Designing a minibinder against a DUF7768 domain

How can a small protein cover a mostly helical surface where greasy side chains lie among charged ones? Burying nonpolar groups takes a close fit, while buried polar groups need partners to replace the water they lose. That is the problem posed by the target, a DUF7768 domain-containing protein from Eubacteriales. All structures and outcomes here are computational predictions, not experimental measurements of binding.

Target sequence: MLIYVAHPYNNEEKNKREVEEIIKTLVTNNPEHTFLSPIHTFGFMYDFVENYAQGINMCFNLLSICDRLILCGDWENSKGCKLEKGFAELRGIPTSIYDGGGIIN

Starting binder, 90 residues: DKDEEFFKEFIIFFENFDLSDRIVDEVFKVAYKYFKKNGFDPEDFKEVIKKIAKAIKKFEDVFEDLDPEEIEEIVKLFMELIIEKKKKKK

Predicted structure:
């Protein structure tokens, strides 16, 4: 499966490093799945995009080709994560909260 | 008149739905465009409006710092998803 790993970013390296460790754990326990990080895919564009809607639309396009969404970190206080969760719900993309990298079927 | 029916149904629904007027204005703009494009079916329209309102309500705080054009664009993205899913079910 192709799995979208959502995490708060706010242009902070700490958030980027947290996602890296989460994905290493997920890959170790689920070698048959592929994990995408929107932070690592589009994070370098944070100060470039002219408005918030442009940035989130790029994330939605990426999420739209994924089989599942995993919410990580303090996602409940992240506007981006909340919108990604809303998109996934409407698209019918299964959503879960990161649980330490358990088996994903 | 289908336009009058659209306005009436929209107003009745949002008078009883807790969502800021600023966001409701953008929902109206997007919903009306899709109503004109796809034709008005009272059951389809009511269902679409209910779904978009509930989705947007969950993320109302996200829009606090966004301008009207940004709100409109995000509402458009969610509206397209709802309309696409409904067409596939038919």
């Amino acid at each position: 499966m192709l799995i979208y790993v959502a995490h708060p970013y706010n242009n902070e390296e700490k958030n980027k490093r947290e996602v890296e460790e989460i994905i290493k754990t997920l890959v170790t326990n689920n070698p048959e799945h592929t994990f995408l990080s929107p932070i690592h895919t589009f994070g370098f564009m944070y100060d470039f995009v002219e408005n918030y809607a442009q940035g989130i639309n790029m994330c939605f396009n990426l999420l739209s080709i994924c089989d599942r969404l995993i919410l990580c970190g303090d996602w409940e206080n992240s506007k981006g994560c909340k919108l990604e969760k809303g998109f996934a719900e409407l698209r019918g993309i299964p959503t879960s909260i990161y649980d330490g990298g358990g088996i994903i079927n | 008149d289908k336009d009058e029916e659209f306005f009436k149904e929209f107003i009745i629904f949002f008078e009883n739905f807790d969502l800021s007027d600023r966001i409701v204005d953008e929902v109206f703009k997007v919903a009306y465009k899709y109503f004109k494009k796809n034709g008005f079916d009272p059951e389809d329209f009511k269902e679409v409006i209910k779904k978009i309102a509930k989705a947007i309500k969950k993320f109302e705080d996200v829009f606090e710092d966004l301008d009207p054009e940004e709100i409109e664009e995000i509402v458009k993205l969610f509206m397209e998803l709802i309309i696409e899913k409904k067409k596939k079910k038919k």

The starting binder cannot be placed on the target with confidence. Each trial mutates the parent sequence, meaning the best design so far, and is compared with it.

1. Q: What does F59Y, in the binder's third helix, do? A: The modelled interaction gets stronger, and the mutation is carried forward. Phe59 has no reliable placement, whereas the binder's Tyr59 lies against the target's Lys82 and Gly86 and hydrogen-bonds to its Lys85 and Glu89. The added hydroxyl plausibly anchors the ring between nonpolar and charged surfaces.

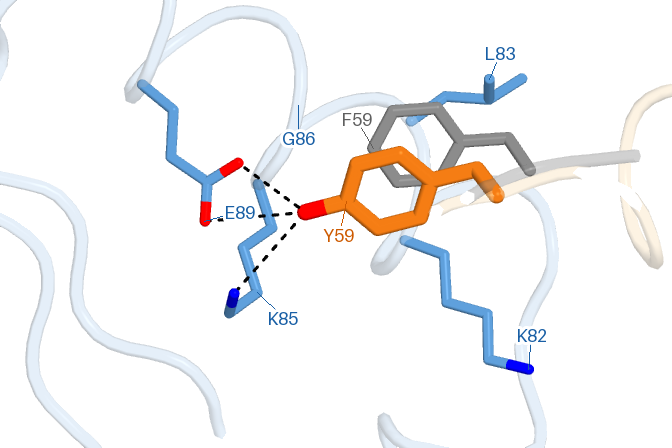
F59Y near target Lys82, Leu83, Lys85, Gly86 and Glu89, with the old side chain gray, the new one orange and target residues blue. Throughout, dashed lines are the polar contacts of just the one model drawn; only those that persist from model to model count as bonds in the text.

2. Q: How does L81P, in the binder's fourth helix, fare? A: Predicted binding is far stronger, and the mutation joins the parent sequence. Proline touches the same target residues as leucine did: Phe87, Leu90 and Arg91. Elsewhere, binder Phe78 gains target Leu83, and binder Glu70 shifts its packing from target Tyr52 to Asn51. These changes hardly explain so large a gain. Proline's compact ring, or its tendency to bend a helix, may improve the fit.

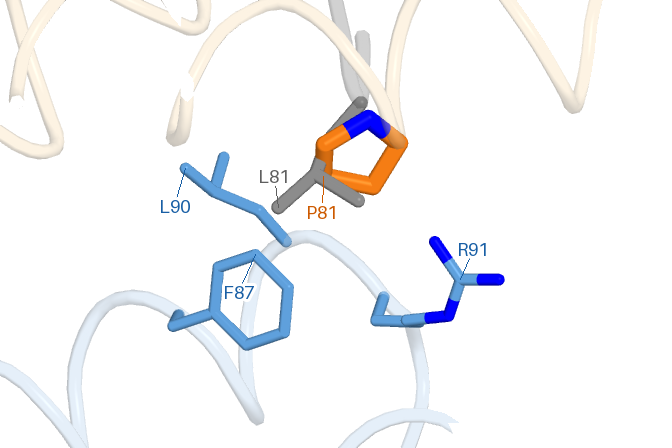
L81P beside target Phe87, Leu90 and Arg91.

3. Q: What follows from E84D, which shortens an acid in the binder's fourth helix? A: It ranks worse and is dropped. Both acids form a salt bridge with target Arg91, so the contacts leave the loss unexplained. Glutamate's longer reach or greater preference for helices may matter.

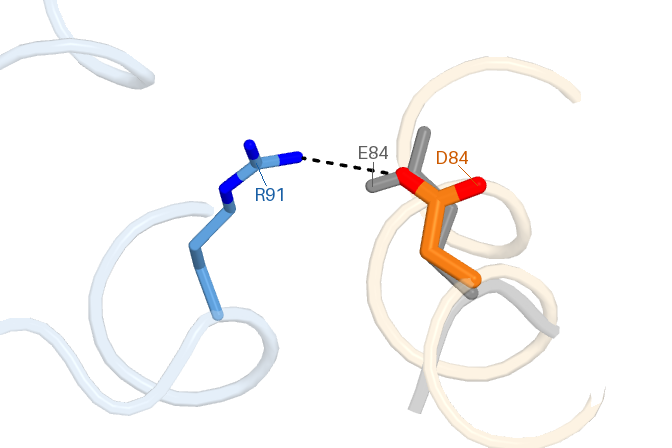
E84D beside target Arg91.

4. Q: What is the effect of A55V in the binder's third helix? A: The ranking is essentially unchanged, and Ala55 stays. Valine keeps alanine's contact with target Leu90 and adds Gly86. Meanwhile, binder Ile74 trades target Leu83 for Ala53 and Phe60, and binder Phe78 loses target Leu83 and Gly86. The extra bulk seems to redistribute packing without improving it.

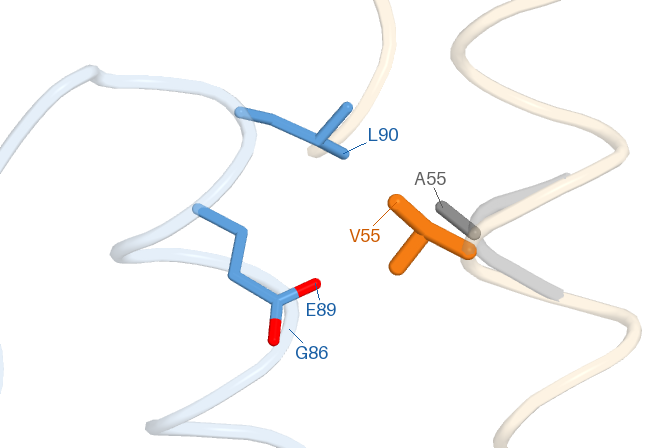
A55V near target Gly86, Glu89 and Leu90.

5. Q: How does the calculation treat V62P, also in the third helix? A: It is heavily disfavored, so Val62 remains. The binder's valine rests against target Lys79, Lys82 and Leu83, but the proline variant has no dependable docking position. Proline lacks the backbone NH used in helical hydrogen bonding and probably distorts this stretch, unlike at binder position 81, where it is favored.

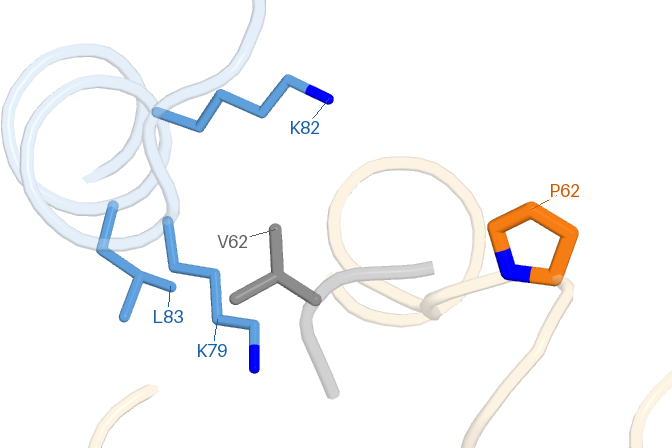
V62P, with the variant laid onto the earlier design's pose, near target Lys79, Lys82 and Leu83.

6. Q: What happens with P81Y in the binder's fourth helix? A: Predicted binding is much weaker, and Pro81 is retained. Proline sits against target Phe87, Leu90 and Arg91, whereas with tyrosine the complex becomes uncertain. Since proline also outranks leucine, this position may need a compact residue or the backbone shape that proline imposes.

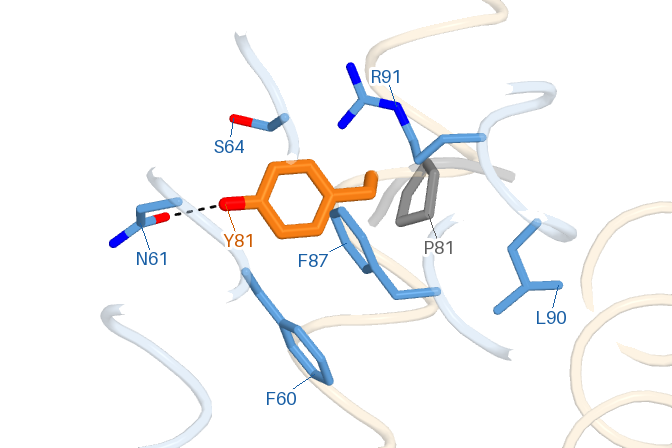
P81Y near target Phe60, Asn61, Ser64, Phe87, Leu90 and Arg91.

7. Q: Where does E84M, replacing the binder's acid with a nonpolar chain, rank? A: Far worse, so it is discarded. The salt bridge to target Arg91 disappears, and methionine finds no lasting partner, although binder Ile74 gains target Ala53. Aspartate keeps the bridge and costs less, suggesting that charge matters most here and length second.

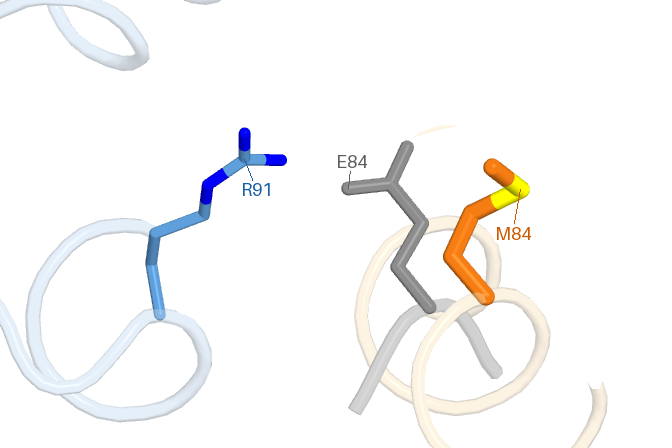
E84M beside target Arg91.

8. Q: What comes of E26T/K85M, in the binder's second and fourth helices? A: The modelled interaction gets much weaker, and neither mutation is kept. Binder position 26 makes no persistent target contact in either form. Binder Lys85 hydrogen-bonds to the backbone of target Leu90 and lies along Arg91, while methionine does neither. The binder's Glu84 also loses target Arg91, and its Phe78 loses target Leu83. Removing the lysine's amino group is the likelier cause, though the pair does not isolate it.

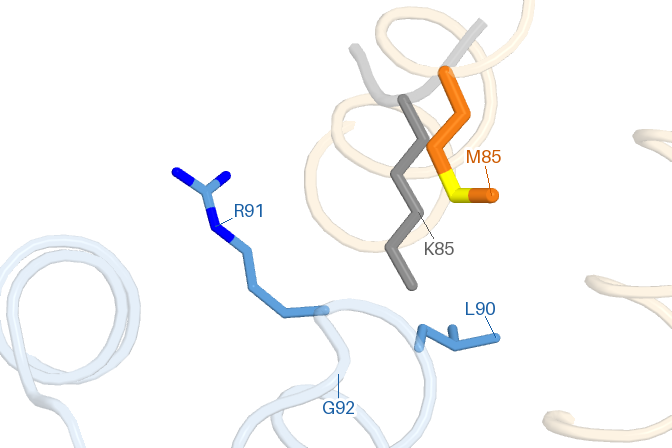
K85M near target Leu90, Arg91 and Gly92.

9. Q: How do K58I/F78L, in the third and fourth helices, fare together? A: The calculation disfavors them sharply, and the parent sequence stands. Binder Lys58 forms a salt bridge with target Glu89, despite the like charge of target Lys85 nearby. Binder Phe78 meets target Phe60, Leu83, Gly86, Phe87 and Leu90. With both replaced, no trustworthy arrangement emerges, and either loss could be responsible.

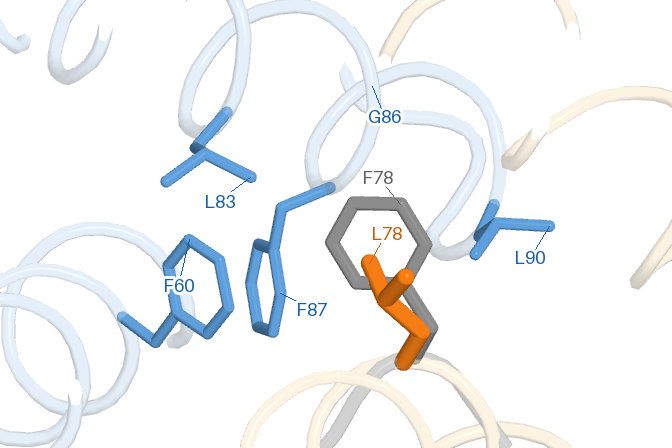
F78L, from the double mutant, among target Phe60, Leu83, Gly86, Phe87 and Leu90.

10. Q: What does F78L do alone? A: It ranks far worse and is set aside. Once again the binder cannot be placed reliably. Leucine is hydrophobic, but presumably cannot fill the space that the broad ring occupies between target Phe60, Leu83, Gly86, Phe87 and Leu90. This mutation is enough to account for the previous result, leaving the effect of K58I unknown.

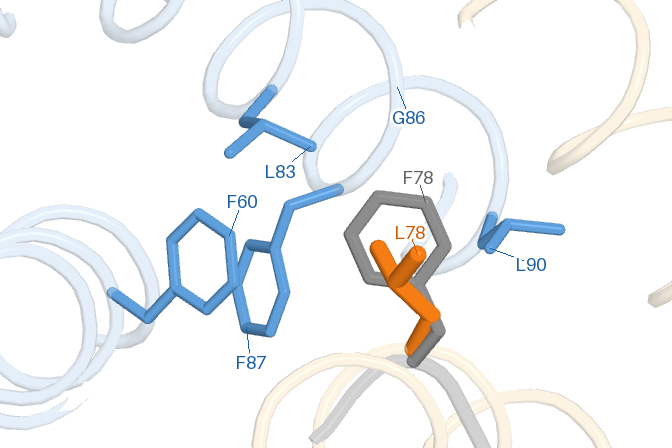
F78L among target Phe60, Leu83, Gly86, Phe87 and Leu90.

11. Q: What results from E70D/E73Q, early in the binder's fourth helix? A: Predicted binding is stronger, and both mutations enter the parent sequence. Binder Glu70 touches target Asn51 and Ala53 and hydrogen-bonds to the Tyr52 backbone. Aspartate instead touches target Tyr52 and Ala53 and bonds to the Ala53 backbone. Binder Gln73 keeps glutamate's contact with target Ala53, which binder Ile74 now reaches too. The shorter acid may seat the helix more snugly, but neutralizing position 73 could also contribute.

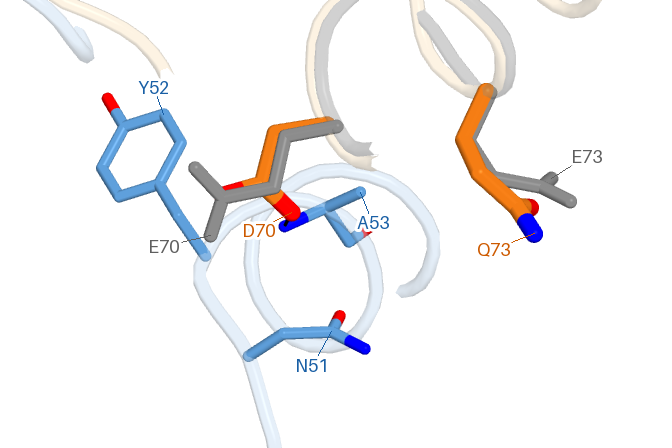
E70D/E73Q near target Asn51, Tyr52 and Ala53.

12. Q: How does D70A, trimming the binder's aspartate to a methyl group, compare? A: The modelled interaction is far weaker, so Asp70 stays. Alanine only grazes target Ala53, giving up the backbone hydrogen bond and the contact with target Tyr52. Binder Ile74 also loses target Ala53. Both acids can accept a hydrogen bond from the backbone at the start of this target helix, which is probably what alanine lacks.

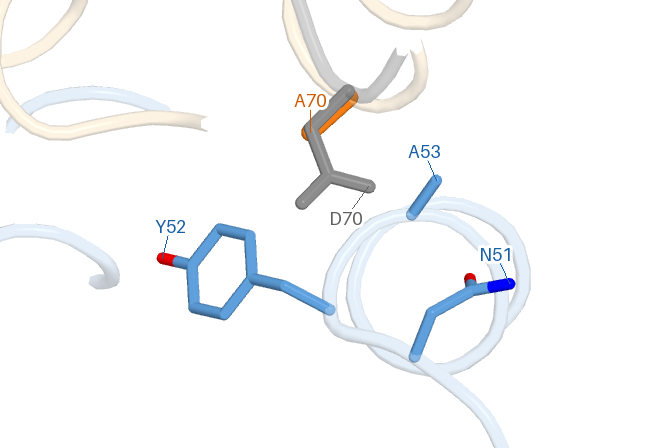
D70A near target Asn51, Tyr52 and Ala53.

13. Q: What does Y59W, a larger ring in the binder's third helix, bring? A: A worse ranking, and Tyr59 is kept. Tryptophan leans on target Lys82 and Lys85, but loses tyrosine's contact with Gly86 and its hydrogen bonds to Lys85 and Glu89. Added surface apparently cannot replace a well-placed hydroxyl.

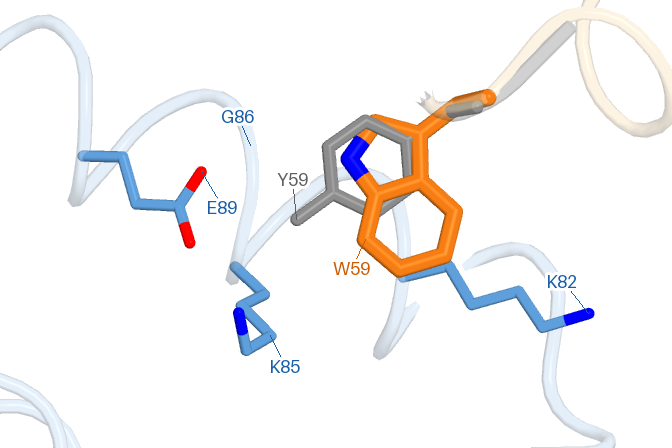
Y59W near target Lys82, Lys85, Gly86 and Glu89.

14. Q: And Y59H, a smaller ring at the same position? A: Predicted binding is much weaker, leaving the parent sequence unchanged. Histidine retains only target Lys82, losing the Gly86 contact and both hydrogen bonds. Although polar, it is probably too short to reach tyrosine's partners. Of the rings tried, only tyrosine combines that reach with a hydroxyl.

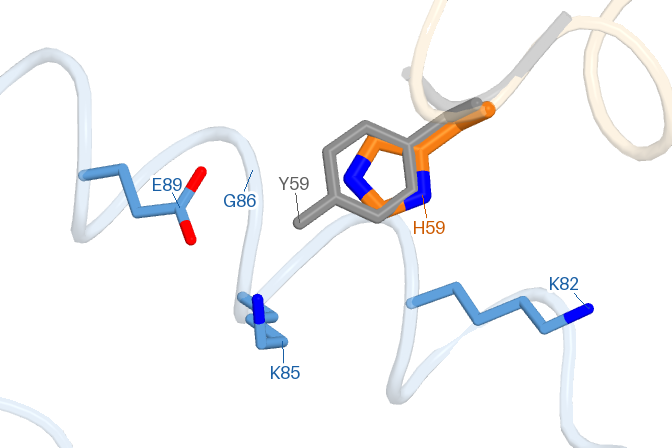
Y59H near target Lys82, Lys85, Gly86 and Glu89.

15. Q: How is F78Y/K89E, both in the binder's fourth helix, judged? A: The pair is disfavored by the calculation and is not adopted. Binder Tyr78 keeps the ring's contacts with target Phe60, Gly86, Phe87 and Leu90, but replaces packing against Leu83 with a hydrogen bond to its backbone. Binder position 89 has no consistent target partner either way. The binder's Pro81 and Lys85 lose their contact and hydrogen bond, respectively, with target Leu90, and its Glu84 loses target Arg91. The hydroxyl may nudge the helix outward, though the charge reversal cannot be excluded.

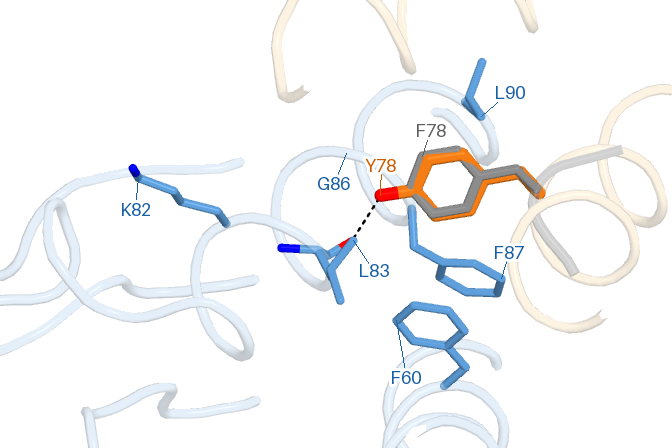
F78Y among target Phe60, Lys82, Leu83, Gly86, Phe87 and Leu90.

16. Q: What is the outcome of A55V/F63L in the binder's third helix? A: It ranks far worse, and neither is carried forward. Binder Val55 again adds target Gly86 to Leu90, while binder Leu63 scarcely reaches target Leu83, which phenylalanine contacted. Binder Tyr59 loses both hydrogen bonds, and binder Asp70 loses its packing against target Tyr52. A55V was neutral in an earlier parent sequence, which points toward F63L, although the two may act together.

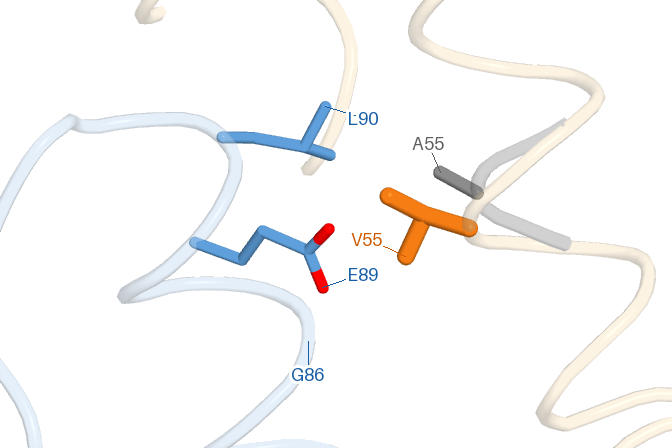
A55V, from the double mutant, near target Gly86, Glu89 and Leu90.

The best design overall carries F59Y/E70D/E73Q/L81P. It ranks far better than the start and has a confidently predicted interface.

Final binder: DKDEEFFKEFIIFFENFDLSDRIVDEVFKVAYKYFKKNGFDPEDFKEVIKKIAKAIKKYEDVFEDLDPEDIEQIVKLFMEPIIEKKKKKK

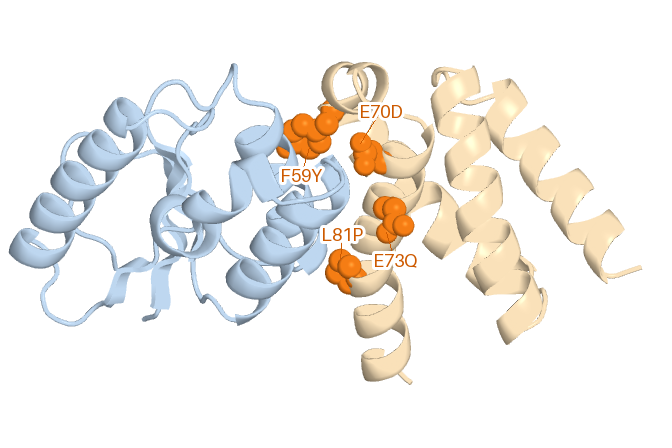
The final complex, with the target pale blue, the binder pale orange and side chains that differ from the start as orange spheres.

What does this target want? The predictions favor two binder helices presenting a nonpolar center with polar anchors around it. At the center, binder Phe78 covers target Phe60, Leu83, Gly86, Phe87 and Leu90, with compact Pro81 beside it. Binder Val62, Phe63 and Ile74 converge on target Leu83.

Around the edge, the calculation favors binder Tyr59 for hydrogen bonds to target Lys85 and Glu89, binder Asp70 (tested with Gln73) for the target's Ala53 backbone, and binder Glu84 for target Arg91. Binder Lys85 bonds to the target's Leu90 backbone, and binder Lys58, Asp61 and Asp65 pair with target Glu89, Lys82 and Lys79, respectively, though none of these is tested alone.

In the binder, the predictions argue against proline at 62, leucine at 78, bulky residues at 81, other rings at 59, alanine at 70, and a shorter or uncharged side chain at 84. Mutations tried in pairs also counsel caution over a hydroxyl at 78, a smaller residue at 63 and a nonpolar one at 85.